# Side-chain substitutions in a minibinder against a CGNR zinc finger protein

The starting design is a 68-residue minibinder with three helices, set against a largely helical surface of a zinc finger CGNR domain-containing protein from Actinomycetes. All structures and binding effects described here are computed, not measured.

Target sequence, possibly one domain of the protein: MRPSVLTSARRAVAVINAFAGDPAPADLAAILRAHGEPDPVALTAEDVDALRAAAVLLREVFVAPDTDGAAAVLNRLLRERTGPLRLTTHGGATGWHPHLDHDDAPWDDWLIASSCLALAVLVWERGRPPGGSCAASRCGNVYLAQGSGIERRYCSRRCATRERVAAHRRARTAGPRAGRDGDDRLN

Starting binder sequence: MSEDEQALEEAADEVRRLANSDLTAEEAEAEMDKILEEFFAAGYDPRAYVMLEALIDLKLTKVKEREQ

This is the structural model for those sequences.
Amino acid sequence: MRPSVLTSARRAVAVINAFAGDPAPADLAAILRAHGEPDPVALTAEDVDALRAAAVLLREVFVAPDTDGAAAVLNRLLRERTGPLRLTTHGGATGWHPHLDHDDAPWDDWLIASSCLALAVLVWERGRPPGGSCAASRCGNVYLAQGSGIERRYCSRRCATRERVAAHRRARTAGPRAGRDGDDRLN
Amino acid sequence: MSEDEQALEEAADEVRRLANSDLTAEEAEAEMDKILEEFFAAGYDPRAYVMLEALIDLKLTKVKEREQ
């Protein structure tokens, strides 16, 4: 069963950001269950290592400097990491239909294929990068772009607030100043 | 642009039109399912089918959110 485009894109971000730390297998399993994977999700240490490597590859989409860069990464991953298109029923759960990944794909191949498809659809529909990397200093997280409106710059409100406070403190300790410093609201 | 690429963009444009129309989510889904079925029946590149199906999913998600 295939999760929605937005669910798959959010899952990619959640997995990438989990690996900014040192997640236990249970933490990754919980992320996958929260994003549409049915119980049970049993991850071996080898699966976690493979998912970590996949997260590194997927992160490249989010750190790309512009839409052309993001598209180039997606095109490479789709070419190199997805199997040939084939017909499947998912073991009888559906009728015959085209599919990009193997019925028995390892977790990492499945994550890359499903994530790249979703992110590619977002680029196709929106004409801009599907997300970015957090602008907060010392934060390694990525985020999904908003569907419309002002460009997002931070992975969370917490990071946006933290950077606003830090910039204000720098302005005060550097001496009197006119004007505004570091007033960002996720954008 | 190849025949398959042109067909995909034409179908995608119709999906976009339906998503921006006055239709309910149920009505839009029924019409988009017809578009997808006709696209599959025409025998275009299966990769284009996957892209069109994913676009329909994205657009229906937004239509359903708008109704809430």

The binder's third helix supplies most of the interface. Its P46, Y49 and V50 cover a nonpolar patch formed by target L85, P98, L100 and L117. Binder M51, L55 and L58 follow the target helix bearing V121, L122, W124 and E125, with L58 also reaching target V5 and L6. From the first helix, binder L8, E9 and A12 surround target W124.

Among the polar contacts, binder R16 and K59 form salt bridges with target E125, and binder E53 forms one with target R2. Binder E9 hydrogen-bonds to target W124, and binder D57 to the backbone of target V5. Binder K62 lies near target R126.

Each variant carries substitutions in the binder and is compared with the running best, initially the starting design.

## 1. R47L/E53N/L55Q

The R47L/E53N/L55Q variant is predicted to bind worse. Binder L47 rests against target L85, which the arginine only grazed. N53 replaces the salt bridge to target R2 with a hydrogen bond, while binder E29 and D33 now pair with that arginine. Q55 stays against target W124 and E125 and hydrogen-bonds to the latter. Putting a polar amide beside the tryptophan may cost more than the new bond returns, but the three effects cannot be separated.

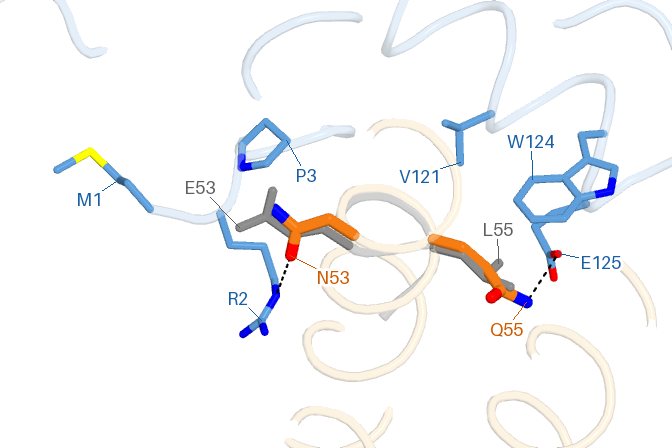
L55Q and E53N near target R2, V121, W124 and E125, with old side chains in gray, new ones in orange and target residues in blue. These views use one predicted model apiece and draw its polar contacts as dashes; the text follows the consensus of the predictions, so the two can differ.

## 2. A30V

With A30V, predicted affinity is essentially unchanged. Position 30 lies in the binder's second helix, and neither side chain makes a lasting contact with the target, so the extra nonpolar bulk has nothing there to cover. The starting design is retained.

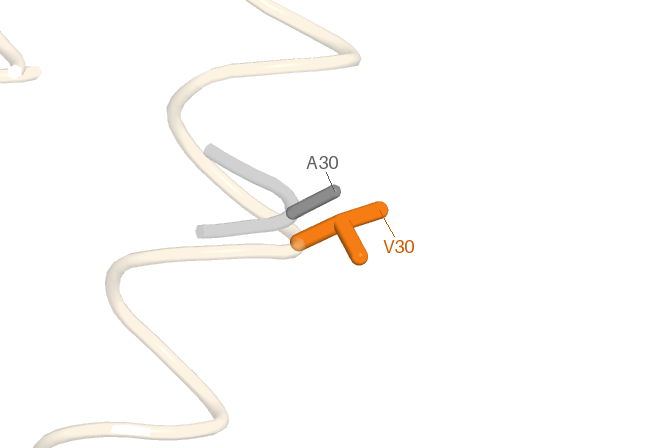
A30V, with no target residue close enough to be drawn.

## 3. M51W

M51W makes the modelled interface deteriorate sharply. The binder's methionine lies against target V121 and W124, and the tryptophan keeps these partners while reaching L78, L117 and A120. Broader contact is therefore no guarantee of a better fit. A rigid double ring may be difficult to accommodate where a flexible methionine sits easily, although the contacts themselves reveal no defect.

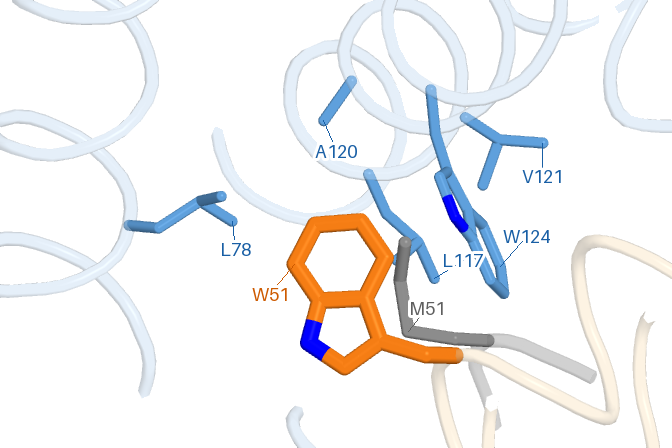
M51W among target L78, L117, A120, V121 and W124.

## 4. L8V/A54P/K62R

Predicted affinity decreases greatly with L8V/A54P/K62R. The model cannot place this binder reliably, so its new contacts are unknown. L8V shortens a side chain that met target W124, and K62R keeps a positive charge near target R126. A54P puts proline inside the third helix, facing target V5 and V121. Proline lacks the amide hydrogen needed for helical hydrogen bonding, which makes it the likeliest cause, though it is not tested alone.

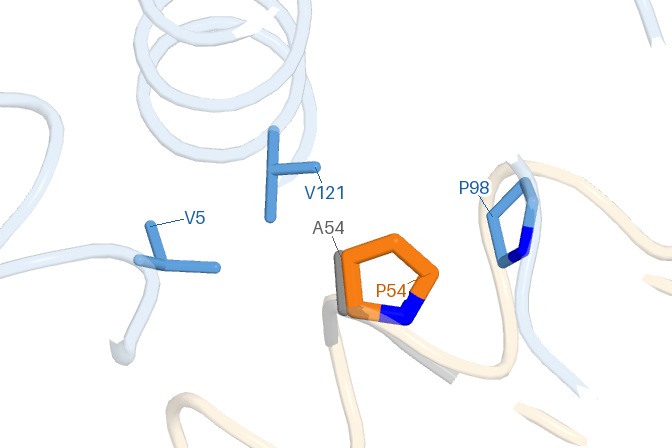
A54P near target V5, P98 and V121.

## 5. L8F

The single substitution L8F is predicted to bind worse. Phenylalanine meets target W124 as leucine did, but binder E9 loses both its hydrogen bond and its packing with that tryptophan. Target R2 also exchanges binder E53 for E29 and D33 as its partners. The larger ring seems to disturb the arrangement around W124, outweighing any advantage of pairing two aromatic groups.

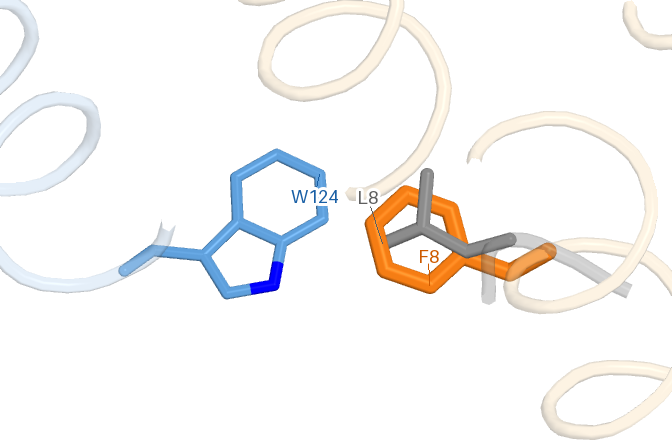
L8F beside target W124.

## 6. L58I

For L58I, the modelled interface deteriorates markedly. The binder's leucine spans target V5, L6, L122 and E125, linking the target's N-terminal segment to the helix bearing W124. Isoleucine keeps V5 and gains V121, but loses L6, L122 and E125. The two side chains are isomers, so shape is the probable explanation: isoleucine branches next to the backbone, whereas leucine branches farther out, where it can fill this site.

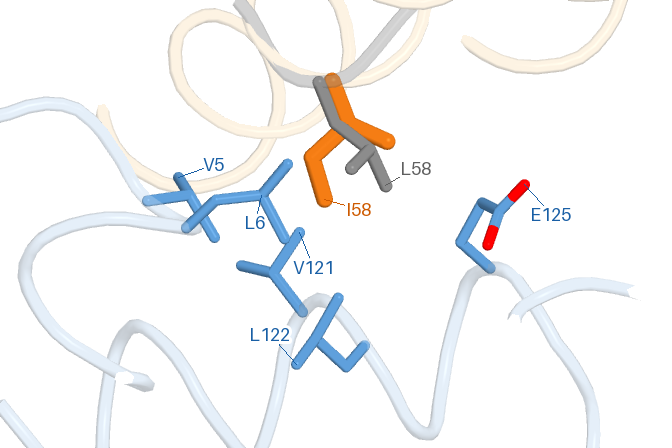
L58I among target V5, L6, V121, L122 and E125.

## 7. M51F/E53A/A54M

Combining M51F/E53A/A54M leaves predicted affinity about where it was. Binder F51 preserves the contacts with target V121 and W124, and A53 gives up the salt bridge to target R2. M54 extends to target V5, L117, A118 and V121, where alanine had only a slight presence. Added nonpolar contact may offset the lost charge pair, or each effect may be small. The variant is not carried forward.

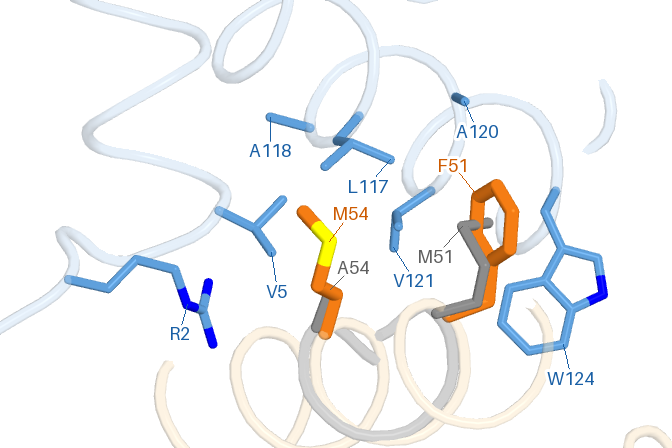
M51F and A54M near target V5, L117, A118, V121 and W124.

## 8. A12L/A54P/E65A

The A12L/A54P/E65A variant is predicted to bind far worse, and no dependable binding geometry emerges. A12L enlarges a small binder residue next to target W124, while E65A removes a charge that had no regular partner on the target. A54P is shared with variant 4, strengthening the suspicion that it distorts the third helix, but crowding by leucine could also contribute.

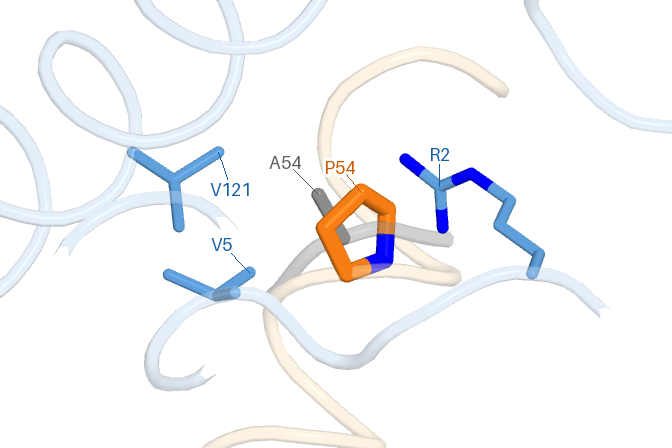
A54P near target R2, V5 and V121.

## 9. Y49L/E53A/T61G

Y49L/E53A/T61G produces a large decrease in predicted affinity. Binder L49 contacts target L87 instead of P98, ending a ring-against-ring contact of the kind tyrosine and proline often form. A53 loses the salt bridge to target R2, and G61 loses a marginal contact with target L6. Since E53A also appears in the neutral variant 7, suspicion falls on the missing tyrosine or on glycine loosening the helix, without distinguishing them.

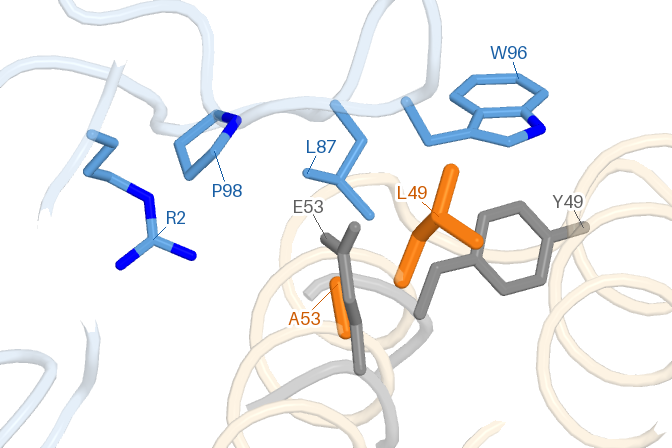
Y49L and E53A near target R2, L87, W96 and P98.

## 10. E9F/R16K/D57P

With E9F/R16K/D57P, the modelled interface deteriorates severely, leaving the binder's placement uncertain. Each substitution alters a polar anchor. F9 cannot make the glutamate's hydrogen bond to target W124, K16 changes the group that paired with target E125, and P57 removes the side chain bonded to the backbone of target V5. The proline also falls within the third helix. Any of these could account for the decline.

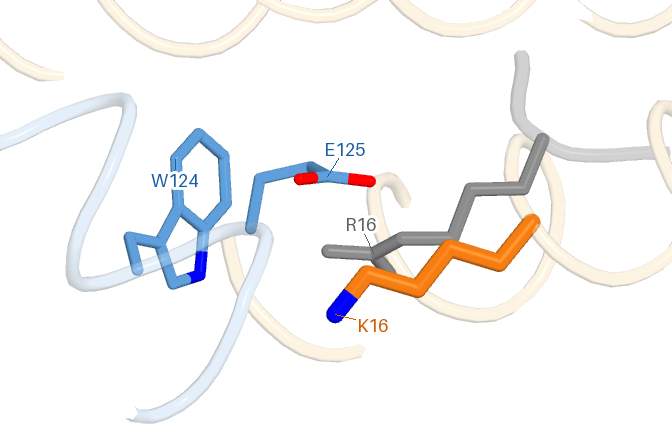
R16K near target W124 and E125.

## 11. E53P

On its own, E53P is predicted to bind much worse. The complex is too uncertain for contacts to be assigned. The binder loses its salt bridge to target R2, but variant 7 also lacks that bridge and holds its ground. The more plausible cause is the effect of proline on the backbone, in the middle of the helix that presents most of the binding surface.

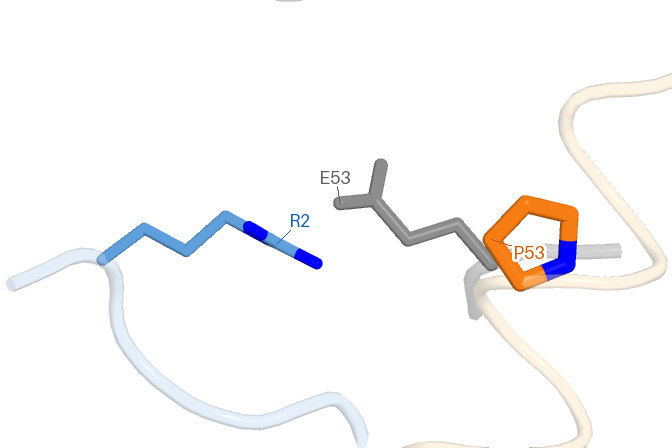
E53P beside target R2.

## 12. K62E

Predicted affinity increases with K62E. The binder's lysine placed a positive charge close to target R126, itself positive. Glutamate makes only slight contact with the arginine in this model, so the gain probably reflects relief of repulsion and a more favorable local charge. Farther along the interface, binder V50 shifts from target L100 toward L85 and P98. The K62E design becomes the running best.

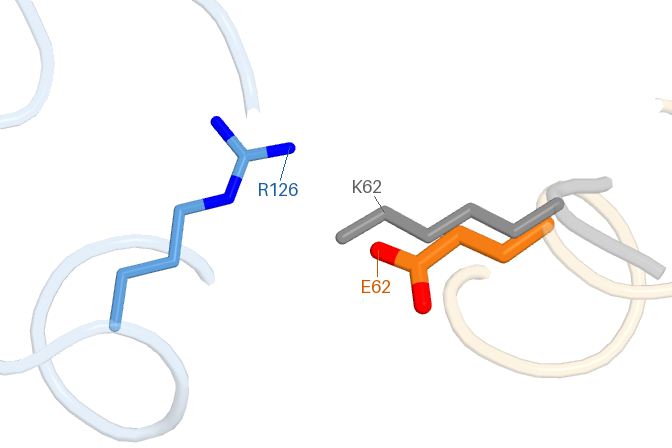
K62E beside target R126.

## 13. E53N/K59H/T61D

Added to the K62E design, E53N/K59H/T61D is predicted to bind worse. Binder N53 loses the salt bridge to target R2 and only skims P98, and H59 trades a salt bridge with target E125 for a hydrogen bond. D61 hydrogen-bonds to target S4 and lies against L6, while binder E65 gains a salt bridge to target R10. The lost charge pairs, or a carboxylate beside a leucine, may outweigh these additions, but no single cause is established.

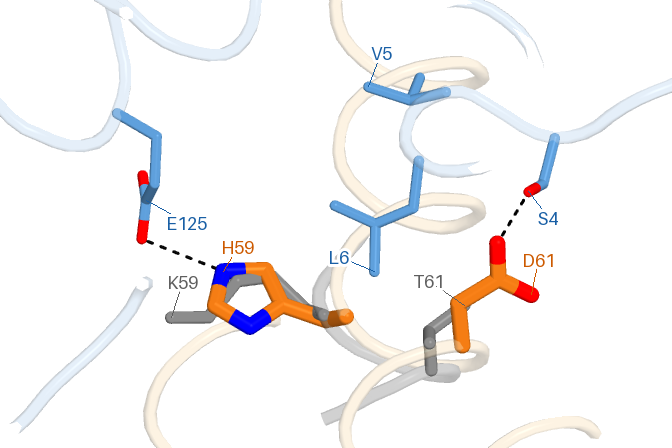
T61D and K59H near target S4, V5, L6 and E125.

## 14. D57S

The modelled interface deteriorates with D57S. Serine preserves the binder's contact with target S4 and its hydrogen bond to the backbone of V5, but no longer packs against V5. Aspartate may suit the position because it reaches farther and offers a charged acceptor near the start of a target helix, where backbone amides are exposed. Keeping the hydrogen bond is evidently not sufficient.

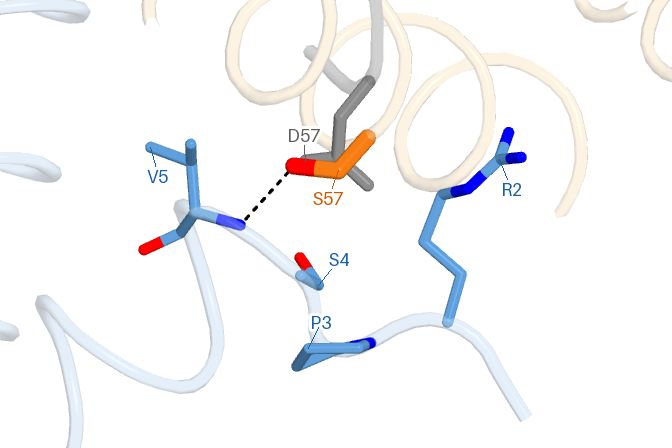
D57S near target R2, P3, S4 and V5.

## 15. R17A/A54G/K59H

The R17A/A54G/K59H variant is predicted to bind better. Binder position 17 has no persistent target contact before or after. G54 only lightly meets target V5 and V121, where alanine packed against V121. H59 lies against target E125, with a hydrogen bond in place of the salt bridge. Binder F40 and P46 gain contact with target P98, while V50 leaves L85.

Removing the methyl group at position 54 may let the binder settle differently, but the credit belongs to the combination, particularly as K59H also occurs in the less favorable variant 13. All three substitutions join K62E in the running best.

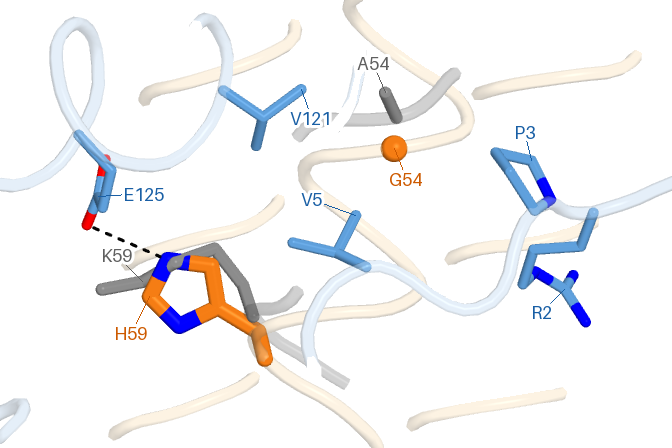
A54G and K59H near target V5, V121 and E125.

## 16. R16K

R16K decreases predicted affinity steeply. The binder's arginine lies against target E125 and forms a salt bridge with it, whereas lysine scarcely reaches it. Binder E9 also loses packing with target W124, and the salt bridge between binder E62 and target R126, present in the running best, disappears. Charge is conserved, so the length and broad hydrogen-bonding head of arginine appear to be what holds this region together.

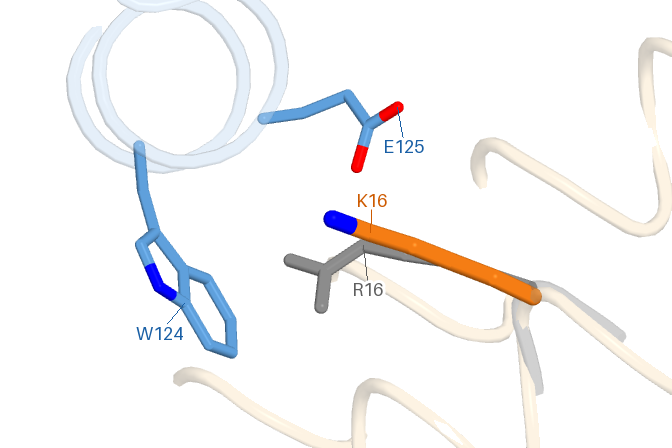
R16K near target W124 and E125.

## 17. E9Q/D33E/E53K

The E9Q/D33E/E53K combination is predicted to bind far worse. Binder Q9 loses the hydrogen bond and packing with target W124, and position 33 stays clear of the target. K53 lies against target P98, replacing a glutamate that just reached target R2. Binder F40 moves from target P98 to W96, and binder P46 leaves target L85. Losing the tryptophan contact and bringing a positive charge toward R2 are both plausible causes.

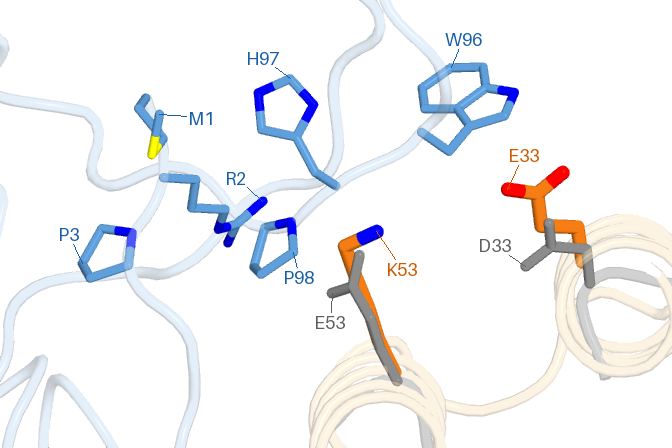
E53K and D33E near target R2, W96, H97 and P98.

## The final design and what the target favors

The best design overall is variant 15, which carries R17A/A54G/K59H/K62E. It is predicted to bind far better than the starting design, and its interface is modelled with confidence.

Final binder sequence: MSEDEQALEEAADEVRALANSDLTAEEAEAEMDKILEEFFAAGYDPRAYVMLEGLIDLHLTEVKEREQ

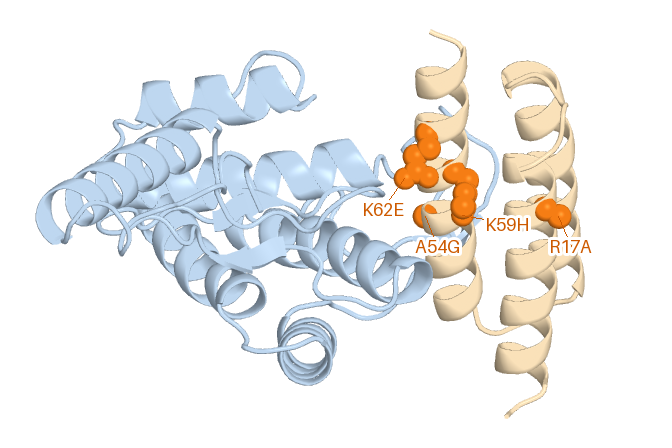
The whole final complex, with the target in pale blue, the binder in pale orange and side chains that differ from the start as orange spheres.

The predictions favor an unbroken third helix with closely fitted nonpolar side chains. Leucine at binder position 58 suits the site at target L6 and L122, and methionine at 51 suits A120, V121 and W124, with phenylalanine tolerated in one combination. Binder L8, A12 and L55 complete the enclosure of target W124. Binder F40, P46, Y49 and V50 cover the patch around target L85, P98 and L117, though their individual contributions are untested.

For polar contacts, the predictions favor arginine at binder position 16 against target E125, aspartate at 57 against the V5 backbone, and glutamate at 62 opposite R126. Less direct evidence supports glutamate at 9 beside target W124. Glycine at 54 and histidine at 59 are favored only as part of a combination.

The changes to avoid are proline within the third helix, tryptophan at binder position 51, phenylalanine at 8 and a positive charge facing target R126. Seemingly conservative substitutions also call for caution, since L58I and R16K preserve chemical class yet each causes a large loss of predicted affinity.